Designing a minibinder against LsrG

The target is the autoinducer-2 modifying protein LsrG from Avibacterium gallinarum.

Target sequence: MKPPTKPIKTHRNINIFCKNRRKFSPTIKNSPPLTLQFWADKTFTTSETMQTNLVKVRIKPEYQAEFAQIVKNEMQIAMNKENGVWLMAAGTEKNAPNHWLFFEIYADAKAYEQHRQTPHFQEYLSKTAEMVEEKEMVKVRAEVVGSQGGFRY

Starting minibinder: MDYEIIIKQRKDGSIKVAVFAENFDFITKVRDKNGKVNTYDSEDDDWPKLLSDDDDADARILKLKLREE

Structure prediction before any mutation:
């Protein structure tokens, strides 16, 4: 059922992927907005404009409940106030819940810089500074491992 | 460590995205085409169930794996 890969015609300011070809099936006037459609139809690692972050954070275990509440509040505020924040995911390890993963997608580098300068992000940093034992930005690469319903990559 | 991202694009243009990693539970917030924020909780929503709970025959699903370098 998976359609074959076709080369993509790309615009300079839109998500750019290597030489993968795209088809939209079925492609009619009522297609979804290009921003999220391109985001969903391209590999995650090759957008020239999109800023993607994966962050590992280990906290002192005694702060787990307080840290979790602060994170929940910060995510809600950021998503409510910043249109340039497209996705935020916060995860905890089942058997070591003081081990956190954050996955974030920003429309572009400017949106990421603006996020870092917001009062709510600065408050998050201030409140959690003493709770964090280790923080690491993780480099990742993306691989398409499956598709259904006509995605192309 | 490997991470899986599942993107579901529904016929009405809305997008659902979930992030998974082995032995992790995630809460994910994603902005759709109208600017509306949607939340998915791995503890409340099993991703296979999220795939099956949408009766939209035209929904499109893409699975990505992100690998640490």
């Amino acid at each position: 059922m998976k359609p074959p890969t076709k080369p993509i015609k790309t615009h300079r300011n839109i998500n750019i992927f290597c030489k993968n070809r795209r088809k939209f099936s079925p492609t009619i006037k009522n297609s979804p907005p290009l921003t999220l459609q391109f985001w969903a139809d391209k590999t995650f690692t090759t957008s020239e404009t999109m800023q993607t972050n994966l962050v590992k954070v280990r906290i002192k275990p005694e702060y787990q409940a307080e840290f979790a509440q602060i994170v929940k509040n910060e995510m809600q505020i950021a998503m409510n106030k910043e249109n340039g924040v497209w996705l935020m995911a916060a995860g905890t390890e089942k058997n070591a819940p003081n081990h956190w993963l954050f996955f974030e997608i920003y429309a572009d580098a400017k949106a990421y810089e603006q996020h870092r300068q917001t009062p709510h992000f600065q408050e998050y940093l201030s409140k959690t500074a003493e709770m964090v034992e280790e923080k690491e930005m993780v480099k990742v690469r993306a691989e398409v491992v499956g598709s259904q319903g006509g995605f192309r990559y | 460590m490997d991470y899986e991202i599942i993107i579901k694009q529904r016929k009405d243009g809305s997008i659902k995205v979930a992030v998974f990693a082995e032995n992790f539970d995630f809460i994910t917030k994603v902005r759709d085409k109208n600017g509306k924020v949607n939340t998915y909780d791995s503890e409340d929503d099993d991703w296979p169930k999220l795939l099956s709970d949408d009766d939209d025959a035209d929904a499109r699903i893409l699975k990505l794996k992100l690998r640490e370098e």

All structures and effects on binding described here are computed predictions, not experimental measurements.

Q: The first trial makes the binder substitutions Q9N and V37A. Gln9 grazes target Phe151, and Val37 rests against target Met79. How does it compare with the starting design, our initial reference?

A: It scores below the reference and is dropped. Ala37 still reaches Met79, but Asn9 has no lasting contact, and the binder shifts, losing a backbone hydrogen bond to target Gln148. The shorter side chains may support the interface less well.

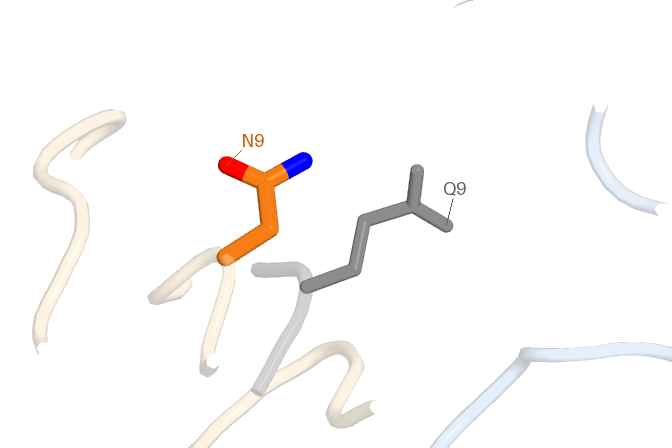
Q9N, with no target residue near enough to draw; close-ups show old side chains in gray, new ones in orange and target residues in blue. In every panel, a dashed line is a polar contact in that particular model; the text counts only contacts that most of the models share.

Q: What about F24K with E69D? Phe24 lies against target Gly91, Thr92, Glu93 and Leu101, while Glu69 touches target Lys139 and Arg141.

A: The pair scores far below the reference, and no reliable placement of the binder emerges. Replacing a well-packed ring with a charged chain is a plausible cause, though E69D may contribute.

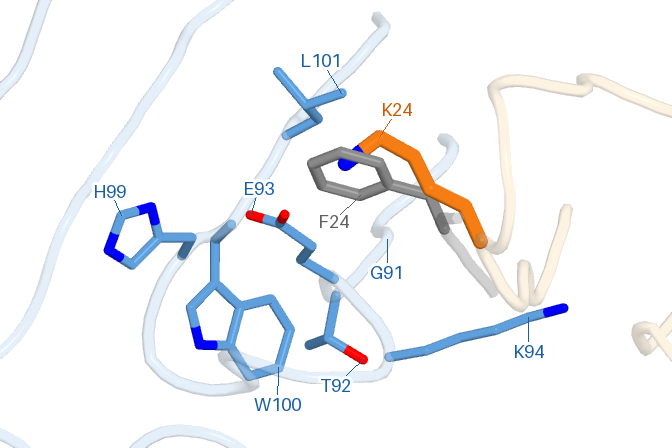
F24K near target Gly91, Thr92, Glu93 and Leu101.

Q: Arg10 makes no lasting target contact, and Arg60 leans on target Gly149 and Phe151. What do R10Y and R60K do?

A: This variant scores above the reference and replaces it. Lys60 keeps the same partners, and Tyr10 stays off the target. As the binder resettles, its Lys33 hydrogen-bonds to the backbone of target Arg152 and Tyr153, and its Asp56 to target Gln148. Any benefit therefore seems indirect.

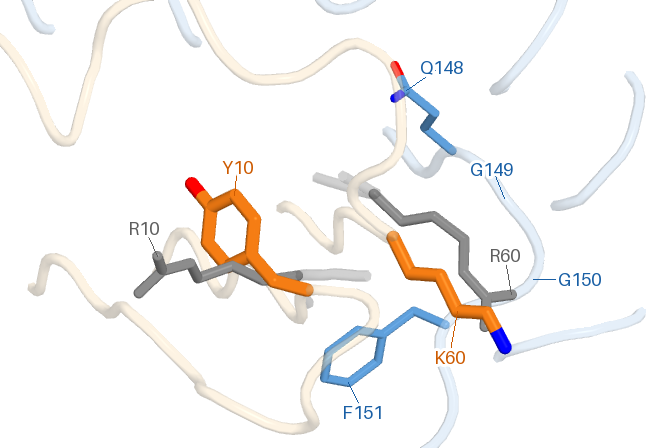
R60K and R10Y, with target Gln148 through Phe151.

Q: Next come I7L and F24L. Ile7 meets target Phe151 and Tyr153, and Phe24 covers the target's Gly91 and Leu101 patch. What happens?

A: The result falls far below the reference, with no dependable model of the complex. Leucine is hydrophobic but lacks a flat ring, so position 24 may need aromatic shape. I7L could also be responsible.

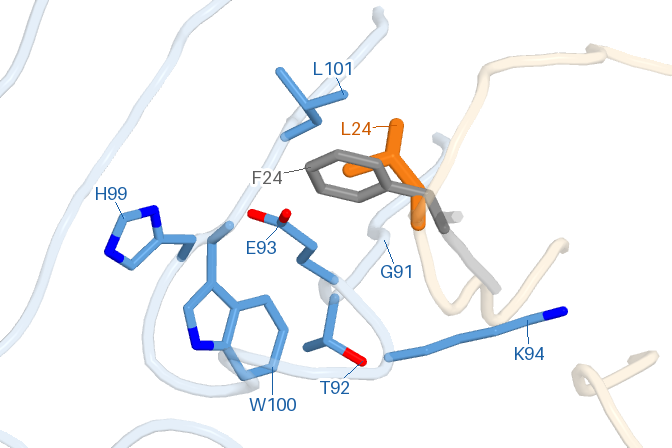
F24L near target Gly91, Thr92, Glu93 and Leu101.

Q: How do I7F and K11D fare? Ile7 contacts target Phe151 and Tyr153, while Lys11 sits in a loop without a regular partner.

A: They score above the reference, and both are carried forward. Phe7 keeps the two aromatic neighbors and adds target Leu87, while Asp11 makes no lasting contact. The larger ring probably fills this hydrophobic patch better, although the substitutions are not tested separately.

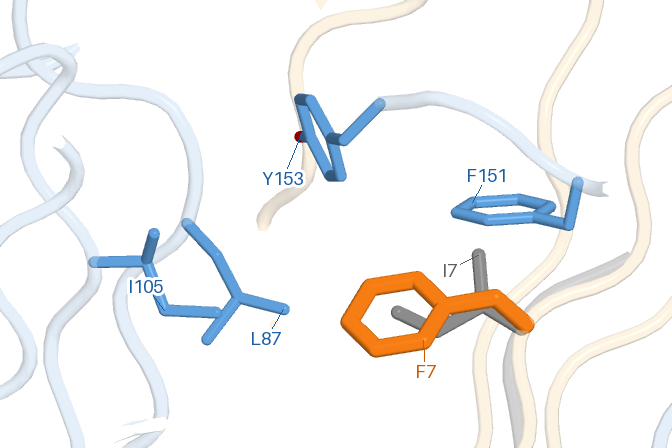
I7F among target Leu87, Ile105, Phe151 and Tyr153.

Q: Val19 touches target Ala89. Lys29 runs along target Met75, Gln76 and Met79, hydrogen-bonding to Gln76. What follows from V19I and K29F?

A: The design scores below the reference. Ile19 trades Ala89 for target Phe103. Phe29 keeps the packing and a backbone bond to target Met88, but loses the Gln76 hydrogen bond. A flexible, charged chain may suit this spot better than a ring.

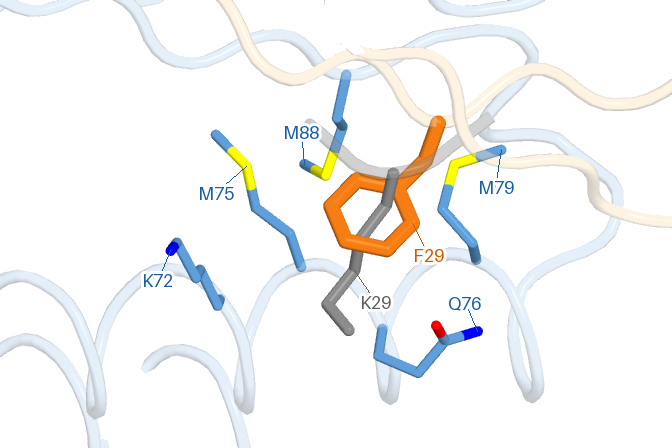
K29F beside target Met75, Gln76, Met79 and Met88.

Q: And K29L with K60R? Lys29 lies along the target's Met75 to Met79 helix, and Lys60 against target Gly149 and Phe151.

A: This trial lands below the reference. Leu29 packs similarly without hydrogen-bonding to Gln76, and Arg60 keeps its neighbors. Binder Phe7 slips away from target Phe151 and Tyr153. Either lysine could matter, since K60R also reverses a substitution adopted earlier.

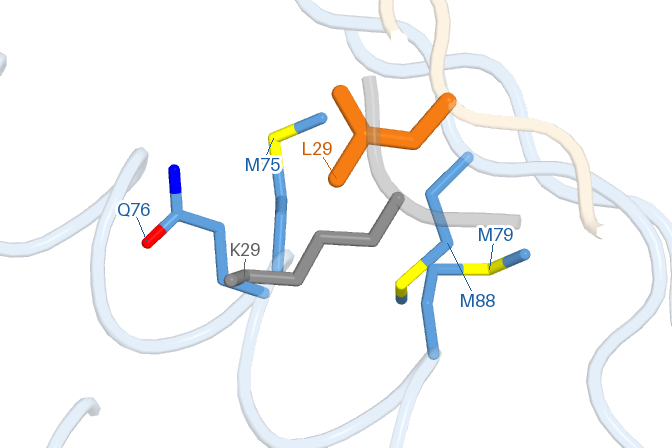
K29L beside target Met75, Gln76, Met79 and Met88.

Q: Val17 contacts target Leu87, and Arg67 forms a salt bridge with target Glu143. What is the effect of V17I and R67E?

A: Together they score far below the reference. Ile17 still meets Leu87, and Glu67 retains a backbone bond to target Arg141, but the salt bridge disappears. Placing a negative charge near Glu143 is the likeliest explanation.

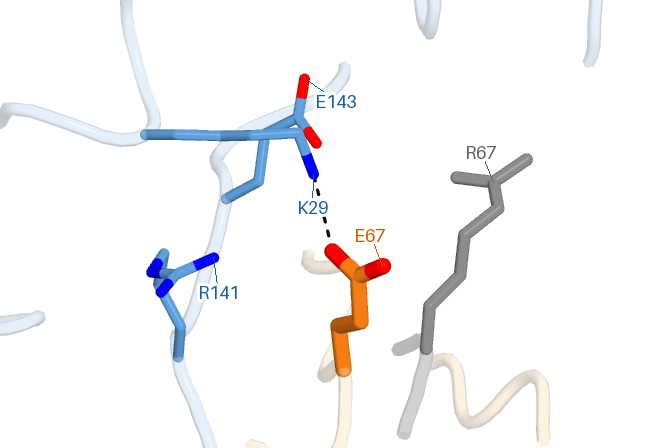
R67E with the target's Lys29, Arg141 and Glu143.

Q: What do K33A and K63R change? Lys33 hydrogen-bonds to the backbone of target Arg152 and Tyr153, and Lys63 pairs through its backbone with target Val145 and Gly146.

A: They score about level with the reference, which stays. Ala33 gives up its contacts, while Arg63 preserves the pairing. Lys33's bonds appear dispensable, which weakens them as an explanation for the earlier gain.

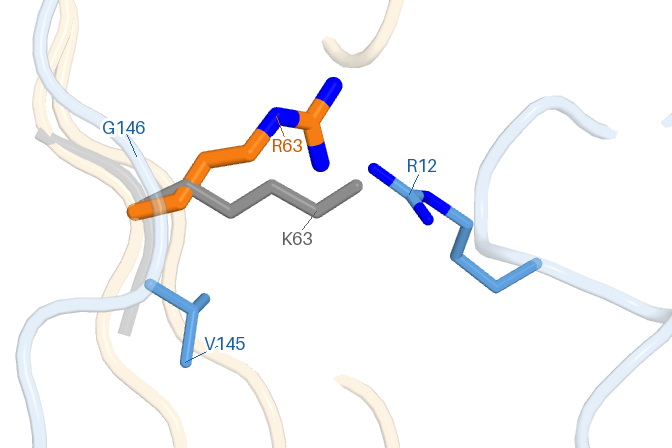
K63R near target Arg12, Val145 and Gly146.

Q: Gln9 touches target Phe151, and Asn23 makes a backbone hydrogen bond with target Lys94. How do Q9V and N23G compare?

A: The score is essentially unchanged, and neither is kept. Val9 contacts target Phe38 instead. Gly23 holds the same bond, which needs no side chain.

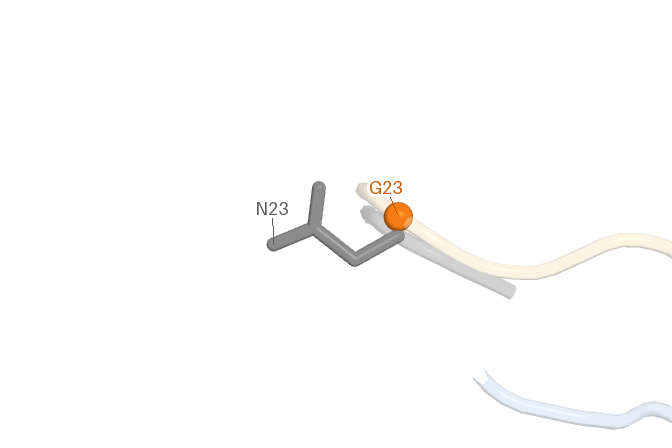
N23G, with no target residue near enough to draw.

Q: What about N23Q and E68Q? Asn23 bonds to the backbone of target Lys94, while Glu68 touches target Val138 and forms a salt bridge with target Lys56.

A: This pair roughly ties with the reference and is set aside. Gln23 keeps the backbone bond, and Gln68 stays against Val138 without the salt bridge. That charge pair seems to contribute little.

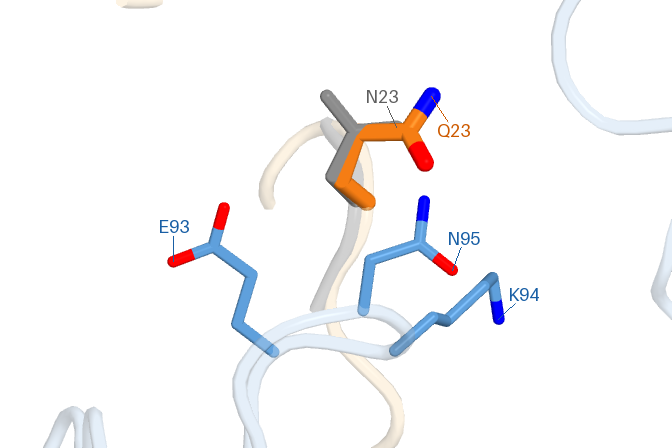
N23Q near target Glu93, Lys94 and Asn95.

Q: Another trial combines N23Q, at the backbone contact with target Lys94, and L64H. Leu64 rests on target Val144. Where does it land?

A: It scores far below the reference. The binder adopts a different placement, with His64 against target Ile14, although Gln23 keeps its bond. Since N23Q was tolerated in the previous trial, the more polar histidine probably suits this hydrophobic site poorly.

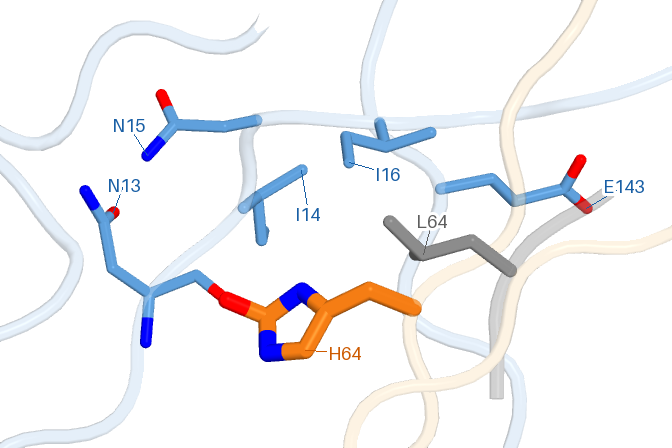
L64H near target Asn13 through Ile16 and Glu143.

Q: Ala59 hydrogen-bonds through its backbone to target Gln148, and Leu64 contacts target Val144. What comes of A59M and L64A?

A: The variant ends up far below the reference. The binder sits differently, and neither new residue holds a lasting contact. Alanine may be too small to fill leucine's place, though A59M could share the blame.

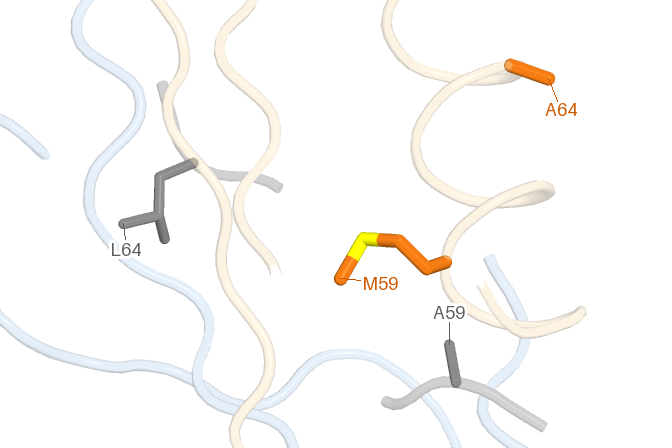
L64A and A59M, with no target residue near enough to draw.

Q: How about D53L and L64M? Asp53 has no regular target partner, and Leu64 sits against target Val144.

A: They score about the same as the reference and are not adopted. Leu53 stays off the target, and Met64 only brushes target Ala142 through Val145. Methionine plausibly supplies the hydrophobic bulk that histidine and alanine do not.

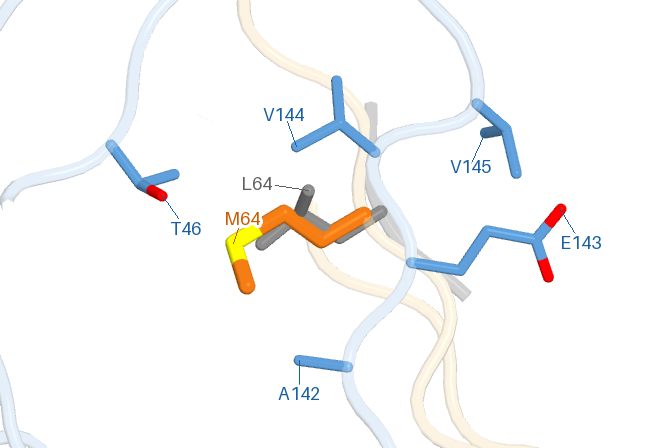
L64M beside target Thr46 and Ala142 through Val145.

Q: Leu62 nestles among target Phe44, Val144 and Phe151, and Glu68 pairs with target Lys56. What do L62T and E68P do?

A: The score stays close to the reference, which is retained. Thr62 keeps Phe151 and hydrogen-bonds to target Ser147, perhaps offsetting lost packing. Pro68 only skims target Val138 through Val140, again suggesting that the Lys56 salt bridge is optional.

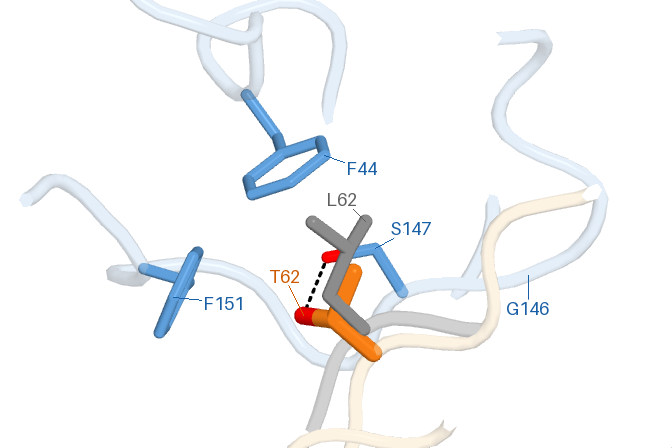
L62T among target Phe44, Gly146, Ser147 and Phe151.

Q: What happens with K29Y and I61L? Lys29 lies along target Met75, Gln76 and Met79, and Ile61 touches target Gln148 and bonds to its backbone.

A: The combination scores below the reference. Both new residues keep the old contacts, including the hydrogen bond from position 29 to Gln76, so contacts do not readily explain the drop. If position 29 is responsible, lysine's charge or flexibility may matter beyond that bond.

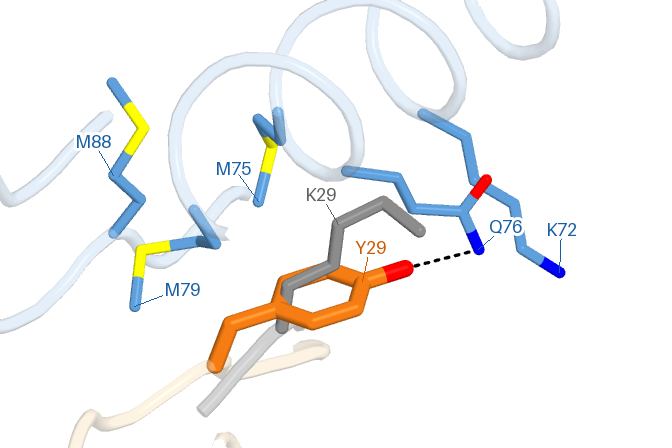
K29Y beside target Met75, Gln76, Met79 and Met88.

Q: Val19 touches target Ala89, and Ile61 lies against target Gln148. How do V19W and I61F fare?

A: They come in below the reference. Trp19 adds target Phe103, and Phe61 adds target Gly146 and Ser147, but binder Phe26 loses target Ala89, as it did in the V19I trial. Extra bulk may displace neighboring contacts.

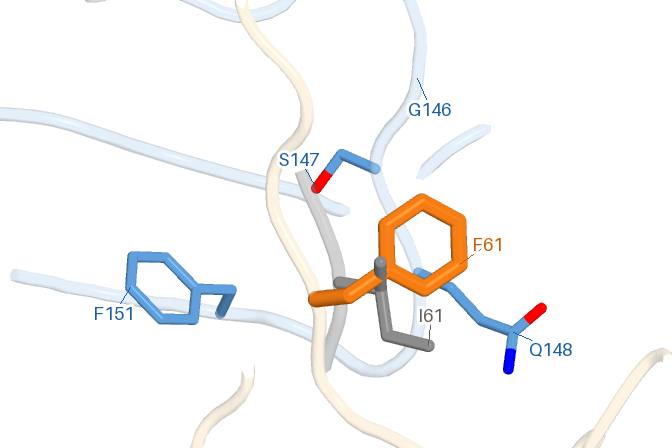
I61F near target Gly146, Ser147, Gln148 and Phe151.

The best design overall carries I7F, R10Y, K11D and R60K. It scores far above the start, and its interface is predicted with confidence.

Final minibinder: MDYEIIFKQYDDGSIKVAVFAENFDFITKVRDKNGKVNTYDSEDDDWPKLLSDDDDADAKILKLKLREE

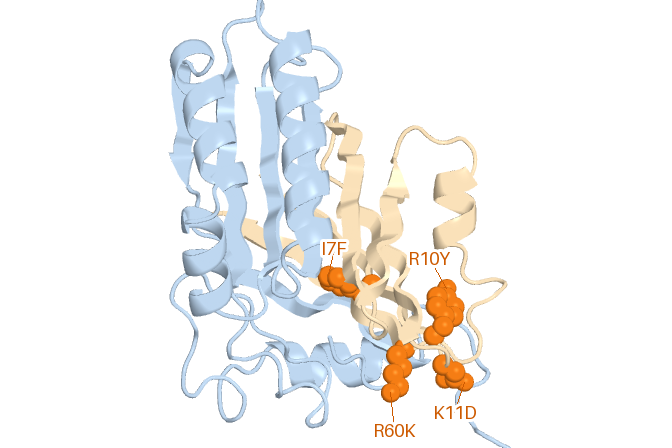
The final complex, with the target pale blue, the binder pale orange and side chains that differ from the start as orange spheres.

Q: What does this target want from a binder?

A: The predictions favor two binder strands held by backbone hydrogen bonds: residues 23 to 31 along target Trp86 to Lys94, and residues 61 to 69 along target Lys139 to Gln148. Because every trial makes two substitutions, the side-chain preferences are inferences.

On the binder, they favor phenylalanine at 24 against target Gly91 and Leu101, and at 7 among target Leu87, Phe151 and Tyr153. Position 64 suits leucine or methionine near target Val144, and 67 a positive charge facing target Glu143. Lysine is preferred at 29 and possibly 60, with valine at 19 and isoleucine at 61. Positions 23, 33, 62, 63 and 68 tolerate the changes tried.

The predictions argue most strongly against removing the ring at 24, putting a small or polar residue at 64, or reversing the charge at 67. Added bulk at 19 or 61 and hydrophobic or aromatic replacements at 29 are also disfavored.